A patch of exposed aromatic and aliphatic side chains, interspersed with polar groups, poses a problem of fit: a binder must cover the greasy surface without crowding it or burying polar atoms that lack partners. Here that patch belonged to phenylacetaldehyde dehydrogenase from Pseudomonadota. None of these binders was made or assayed, so all structures and binding effects are predictions.

Target sequence: MTEPHVAVLSQVQQFLDRQHGLYIDGRPGPAQSEKRLAIFDPATGQEIASTADANEADVDNVVMSAWRAFVSRRWAGRLPAERERILLRFADLVEQHSEELAQLETLEQGKSIAISRAFEVGCTLNWMRYTAGLTTKSRVKRWTCRFPYPRGRVIRPGRVRAVGVVAGIVPWNFPLMIGMWKVMPALAAGCSIVIKPSETTPLTMLRVAELASEAGIPDGVFNVVTGSGAVCGAALTSHPHVAKISFTGSTATGKRYCQNCC

Starting minibinder, 79 residues: SGFLDGYSPEEVEEAIERIRELLEELRRYVEEHITDPEFRRFLKFMLDAIEKVINSEDGKNVRVLIDMIEVLGFLIEAH

This is the structural model for those sequences.
Amino acid sequence: MTEPHVAVLSQVQQFLDRQHGLYIDGRPGPAQSEKRLAIFDPATGQEIASTADANEADVDNVVMSAWRAFVSRRWAGRLPAERERILLRFADLVEQHSEELAQLETLEQGKSIAISRAFEVGCTLNWMRYTAGLTTKSRVKRWTCRFPYPRGRVIRPGRVRAVGVVAGIVPWNFPLMIGMWKVMPALAAGCSIVIKPSETTPLTMLRVAELASEAGIPDGVFNVVTGSGAVCGAALTSHPHVAKISFTGSTATGKRYCQNCC
Amino acid sequence: SGFLDGYSPEEVEEAIERIRELLEELRRYVEEHITDPEFRRFLKFMLDAIEKVINSEDGKNVRVLIDMIEVLGFLIEAH
């Protein structure tokens, strides 16, 4: 096998070179914190980007962006058919940028480009279109109600009523796919969302937030806060306007199989 | 082991075979118990994607495979 390599697209390199921060009020924005997180390519050990290391005040600002978007009803007040059209356009933009996103995933997380293309991007696109298509259907009620947000109210898909601001805390191993698993049901239900990607793998969520704005998702509906899990997680879980918190990453059958085989 | 370290090549191959067996069991479960045809089609796409990774030269990353299966199991339980 020839070792996979990433022939880095110029737009990917340009994205890496930016001074990243929060995604807030529909645009990139600086944190109040002066602290930075370095983002490393696991394959080379080299720093490839940097972003904000948000403090508690930054988390509050991002949650308040989501809250203003929610209470204004700029997303929750749209017809479900309009939300569906915008979410399908969002999926189309992700597809158009699929190689860019696959490269960002591989660079920040370390999986092969083949896995990033086929699994991360491929499963993400399928999920995006599935959840967008459910926005207007009665079956969405039952399905979203069963989606596990273990530290908060369950989002009910068939009741196209937003429950408020959702916080999604994303692990490092599948930043794009798991990030969008949390984003899309919240958006379909009319919620506003704050995503906190892992401090080691924030780049794909920052990029898809830009694509969400381009698709027509209103300012403040999809937000990203970058920072440590300790600081940002505590601030999100205690924030009075965060109606639901979604975590991923607990013991699973596959881990037990591998541990037992060893 | 009690460590988060990687596995020997022999342990990797054995773990992959156990994962293949689990995927076949999951395929049967999806066919027999998931009645929503759109959700069933989505789950089959995910199972196919995992199998493709397992059968590739990249498929020896046991950690990635475990995490894919954890995510799949989470979705099935949530339904």

The binder engaged mainly through its second and third helices. Helix 2 lay along target Ile115, Phe119, Cys123 and Tyr130, while helix 3 covered target Phe174, Met177 and Trp181. Each variant was built on and compared with the best design so far, called the template. All mutations were in the binder.

Phe42Trp + Val53Ala was computed to be unfavorable. In helix 2, Phe42 had rested on target Asn126 and Trp127, and Val53 on target Ile115. Crowding by the larger ring or lost packing from the smaller alanine could have been responsible, but the variant could not be placed reliably on the target.

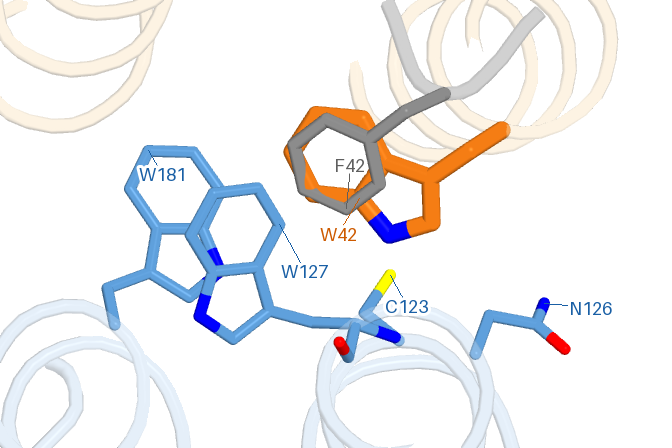
Phe42Trp, with the old side chain gray, the new one orange, and target Cys123, Asn126, Trp127 and Trp181 blue. The close-ups each come from a single predicted structure, whose polar contacts are dashed; only those that persist from model to model count as bonds in the text.

With Arg18Met + Glu70Pro, the modelled interaction got weaker. Arg18 in helix 1 had only grazed target Cys261, as Glu70 in helix 3 had target Ser250. No dependable binding geometry emerged. Proline lacks the backbone NH needed for helical hydrogen bonding, so it may have distorted helix 3.

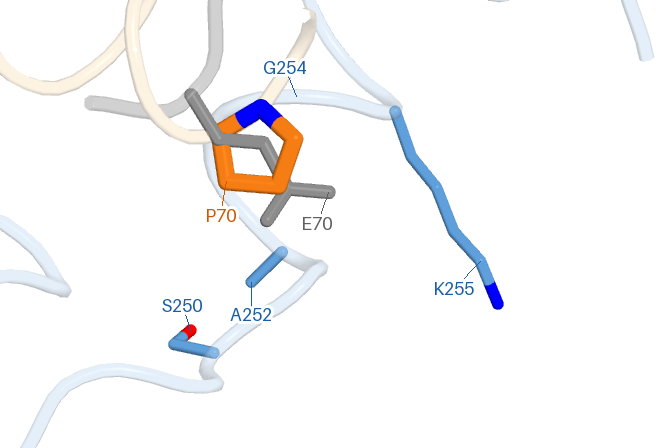
Glu70Pro beside target Ser250, Ala252, Gly254 and Lys255.

Phe39Ile + Phe45Asn weakened the modelled interaction. Both rings had projected from helix 2, Phe39 onto target Tyr130 and Trp143, and Phe45 onto target Gly122, Cys123 and Asn126. The new contacts were uncertain, but giving up two broad hydrophobic faces was a plausible cost.

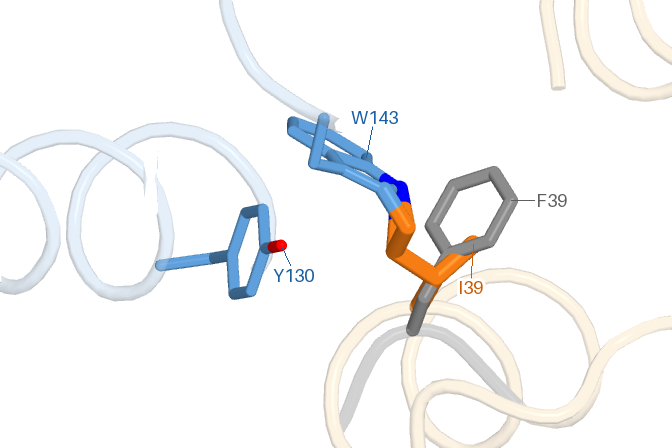
Phe39Ile with target Tyr130 and Trp143.

Ile50Val + His79Gln left the modelled interaction about the same, and the template was kept. Valine in helix 2 still reached target Phe119. At the binder's C-terminus, glutamine traded histidine's packing against target Trp143 for a backbone hydrogen bond with target Arg146, perhaps an even exchange.

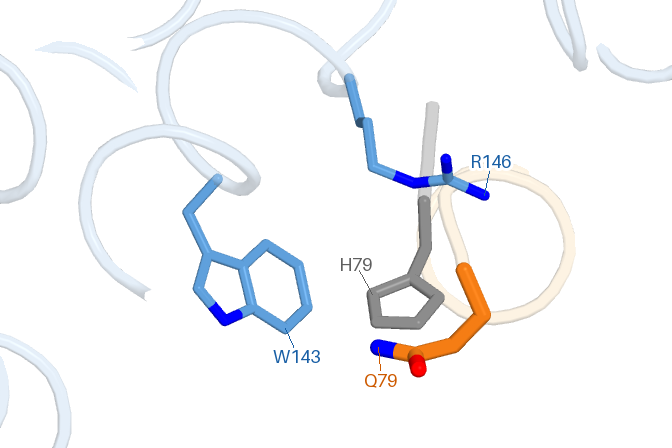
His79Gln with target Trp143 and Arg146.

For Glu57Ile + Arg63Asp, the computed effect was unfavorable. Loop residue Glu57 had merely brushed target Met1, and Arg63 in helix 3 had no lasting partner on the target. With the variant's placement unresolved, the contacts offered no explanation.

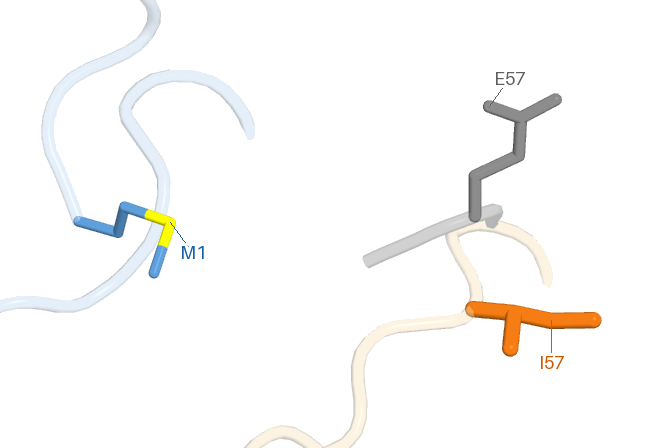
Glu57Ile near target Met1.

Glu38Gly was computed to be favorable and became the template. The glutamate in helix 2 had leaned on target Tyr130, which glycine hardly touched. Binder Asp36 now hydrogen-bonded to that tyrosine, suggesting that removing the side chain had made room for a better partner, despite glycine's usual cost in a helix. Binder Met46 and Val71 also gained packing on target Met177 and Phe174, respectively, while binder Leu22 lost target Tyr257 and binder Asp67 lost target Asn173.

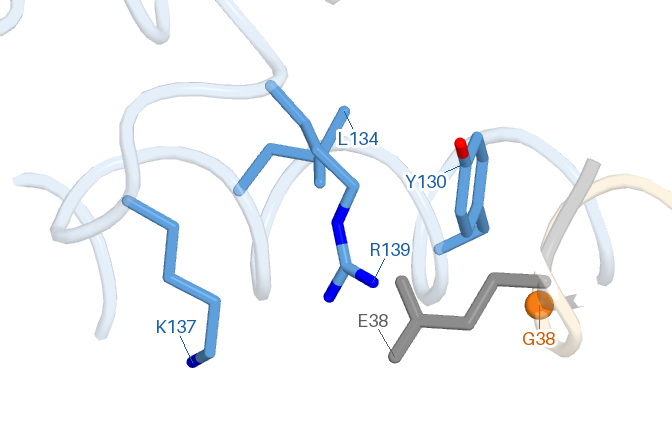
Glu38Gly among target Tyr130, Leu134, Lys137 and Arg139.

Phe3His + Phe39Trp made the modelled interaction weaker. Position 3, in the N-terminal loop, made no stable target contact either way. Phe39 had met target Trp127, Tyr130 and Trp143; tryptophan lost Trp143 and the binder shifted, although its Val71 picked up target Met177. The larger ring may have fitted this aromatic cluster less well.

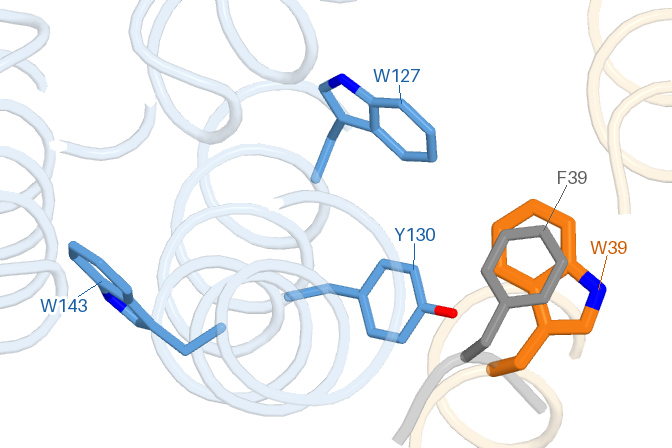
Phe39Trp with target Trp127, Tyr130 and Trp143.

Asp36Trp + Gly38Thr was computed to be strongly unfavorable. Asp36, in the loop before helix 2, had formed a salt bridge with target Arg139 and the hydrogen bond to target Tyr130. Tryptophan cannot replace that charge, and threonine put bulk back beside the tyrosine. Either could have hurt, though no trustworthy complex was available to inspect.

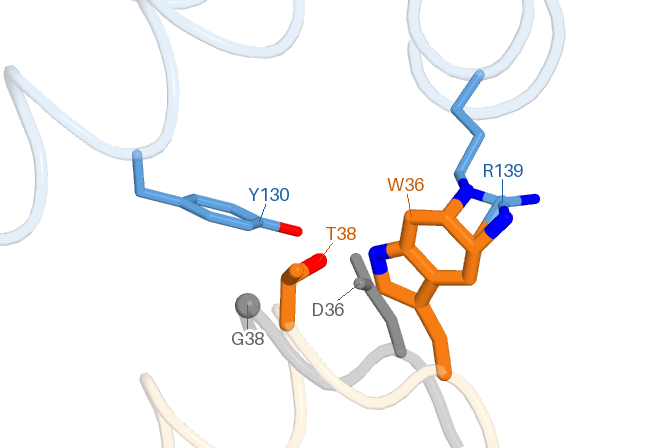
Asp36Trp + Gly38Thr with target Tyr130 and Arg139.

With Phe3Val + Val64Leu, the modelled interaction got stronger, and both mutations were carried forward. Val64 in helix 3 had only skimmed target Ile115 and Phe174, whereas the longer leucine packed against both. Position 3 still had no regular contact, so filling the gap at 64 was the likelier cause, though it was never tried alone.

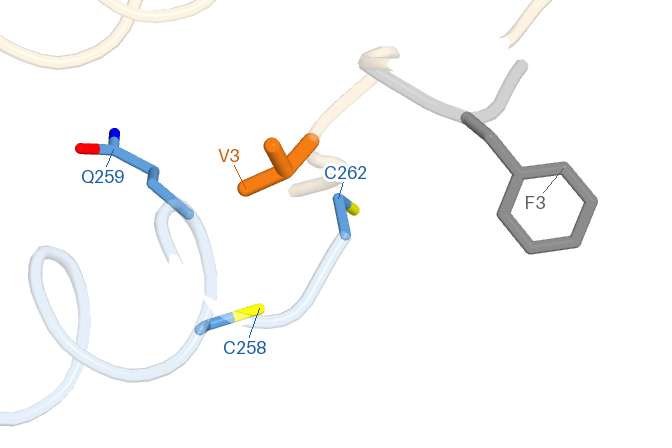
Phe3Val near target Cys258, Gln259 and Cys262, with the old binder overlaid on the new pose.

Val3Asn + Val71Leu was computed to be roughly neutral and was not retained. Position 3 stayed disengaged, and leucine in helix 3 met the same target residues as valine: Phe174, Ile178 and Trp181. The binder moved, its Phe39 losing target Trp127 and its Met46 losing target Met177, so the extra bulk seemed to buy nothing.

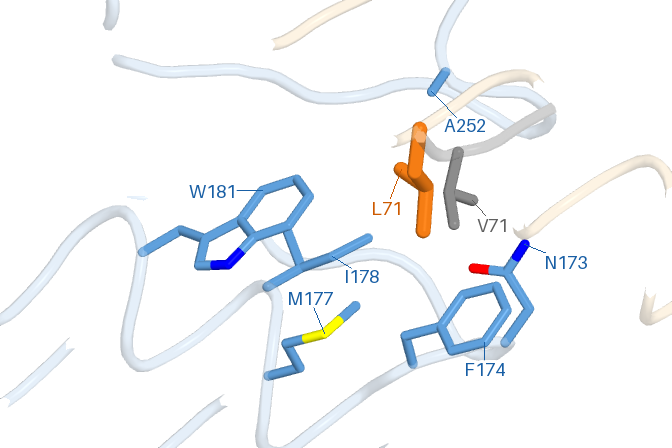
Val71Leu among target Phe174, Met177, Ile178 and Trp181.

Asn61Arg weakened the modelled interaction. This loop asparagine had no persistent target contact, while arginine brushed target Gly110, Lys111, Ser112 and Ile115 as the binder repositioned. A long cationic side chain near a lysine may have brought repulsion without useful packing.

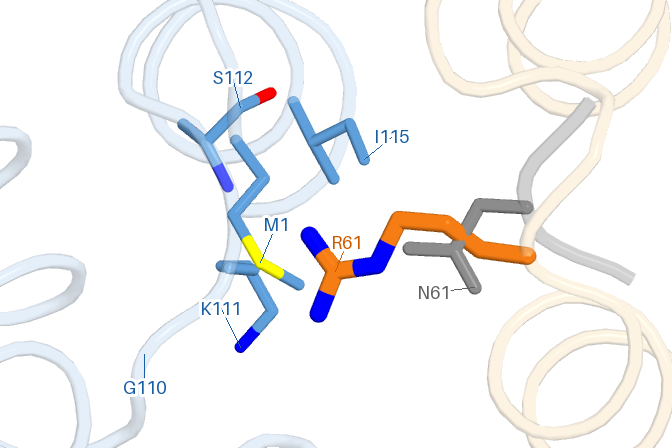
Asn61Arg with target Met1, Gly110, Lys111, Ser112 and Ile115.

Phe39Leu + Leu75Glu had an unfavorable computed effect. Leucine at 39 kept target Tyr130 but lost Trp127. Glutamate at 75, in helix 3, still lay against target Trp181, probably paying to shed water where leucine had been at home. The binder shifted, and its Phe42 also reached that tryptophan.

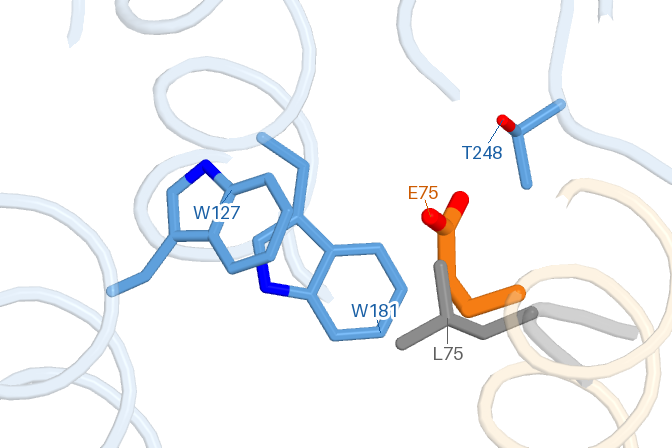
Leu75Glu with target Trp127, Trp181 and Thr248.

After Phe45Trp + Arg63Asn, the modelled interaction got much weaker. Phe45 had covered target Gly122, Cys123 and Asn126, but tryptophan retained only Asn126. The binder moved, and its Met46 and Val71 both lost target Trp181. Since position 63 engaged the target in neither form, a poor fit of the indole against the target helix seemed the likelier cause.

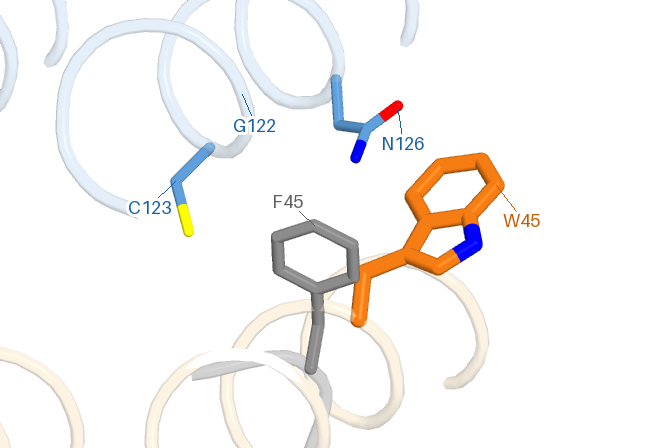
Phe45Trp with target Gly122, Cys123 and Asn126.

Met46Leu + Met68Phe left the modelled interaction essentially unchanged, so the template stood. Leucine in helix 2 kept target Phe119, Cys123 and Trp181 but lost Met177, while phenylalanine in helix 3 kept target Phe119 and Phe174. As the binder resettled, it gained packing on target Phe147, Trp172 and Asn173, and its Val71 lost target Ile178. These changes may have offset one another.

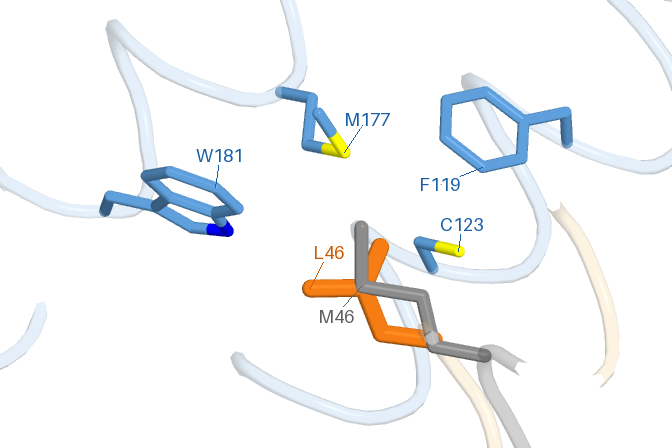
Met46Leu among target Phe119, Cys123, Met177 and Trp181.

Leu75Val was computed to be unfavorable. Valine still touched target Trp181, but binder Met46 and Val71 lost that ring while binder Phe74 gained it. The shorter, beta-branched side chain apparently disturbed the surrounding packing, so hydrophobicity alone was not enough.

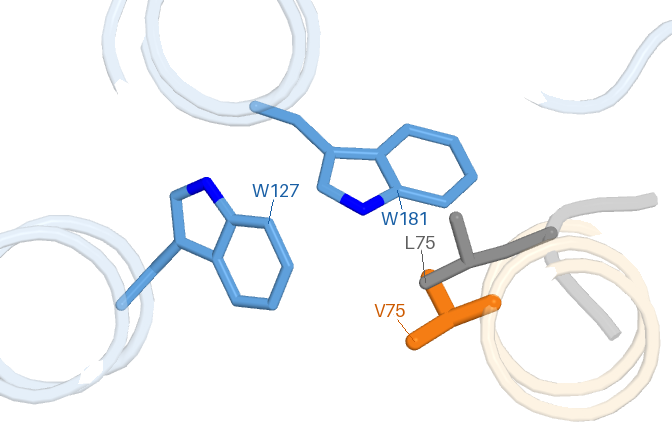
Leu75Val with target Trp127 and Trp181.

Asn61Lys + Glu70Asp gave a weaker modelled interaction. Lysine gained only a glancing contact with target Met1. In this template, Glu70 had packed against target Lys255, which the shorter aspartate no longer reached. That loss, or again placing a positive charge at 61, could account for the result.

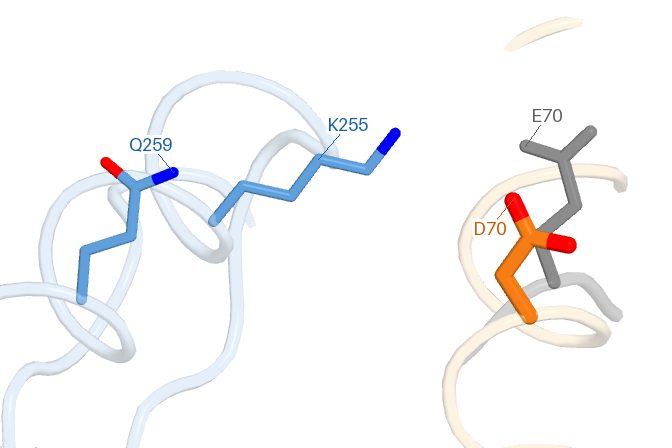
Glu70Asp with target Lys255 and Gln259.

Phe42Val + Glu57Pro strengthened the modelled interaction, and both mutations were kept. Phe42 had contacted target Cys123, Asn126 and Trp127; valine sat against target Tyr130 instead, and binder Val71 lost target Ile178. Position 57 had no consistent target contact before or after. Valine may have eased crowding, or proline stiffened the loop, but the contacts did not settle which.

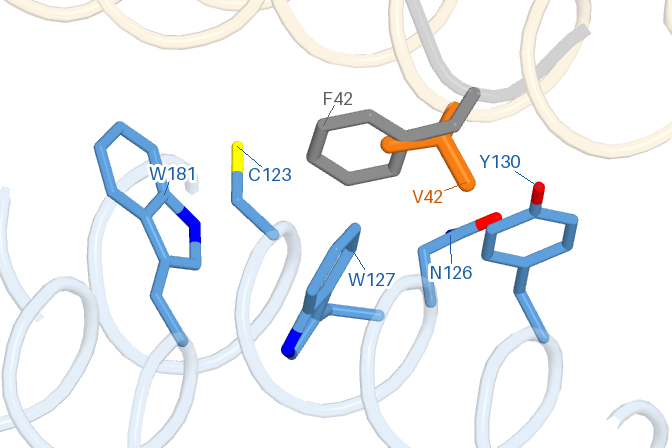
Phe42Val among target Cys123, Asn126, Trp127, Tyr130 and Trp181.

The best design overall thus carried Phe3Val + Glu38Gly + Phe42Val + Glu57Pro + Val64Leu. Its interface was predicted with confidence, and its modelled interaction was far stronger than that of the starting design.

Final sequence: SGVLDGYSPEEVEEAIERIRELLEELRRYVEEHITDPGFRRVLKFMLDAIEKVINSPDGKNVRLLIDMIEVLGFLIEAH

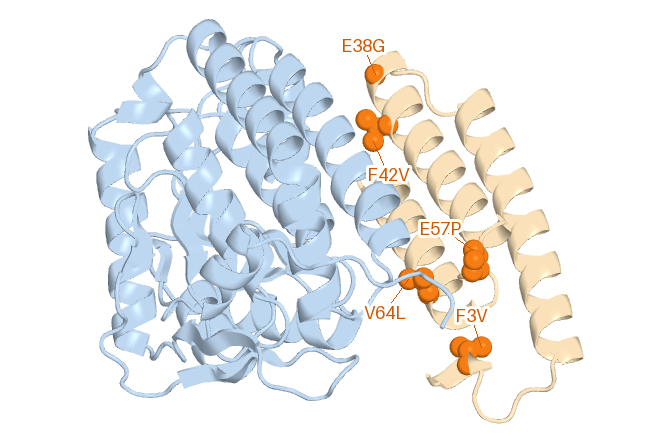
The final complex, with the target pale blue, the binder pale orange, and side chains that differ from the start as orange spheres.

For this target, the predictions favored a closely sized hydrophobic face with polar anchors at its edges. On binder helix 2, that meant phenylalanine at 39 against target Tyr130 and Trp143, phenylalanine at 45 over target Gly122 and Cys123, and nonpolar residues at 46, 49, 50 and 53 along target Phe119 and Ile115. On helix 3, it meant leucine at 64 reaching target Ile115, hydrophobic residues at 68 and 71 on target Phe174, and leucine at 75 among target Trp127, Trp143 and Trp181. Binder positions 46, 50, 68 and 71 appeared to tolerate conservative swaps. The anchors were binder Asp36, paired with target Arg139 and Tyr130, and the unvaried binder Asp58, hydrogen-bonded to target Ser112.

The predictions also favored glycine at binder position 38, and valine at 42 together with proline at 57. They argued against tryptophan at 36, 39, 42 or 45, smaller replacements for Phe39 or Phe45, a positive charge at 61, proline at 70, and a shorter or charged residue at 75. Only Glu38Gly, Asn61Arg and Leu75Val were examined singly, so the other preferences remain inferences from paired mutations and modelled contacts.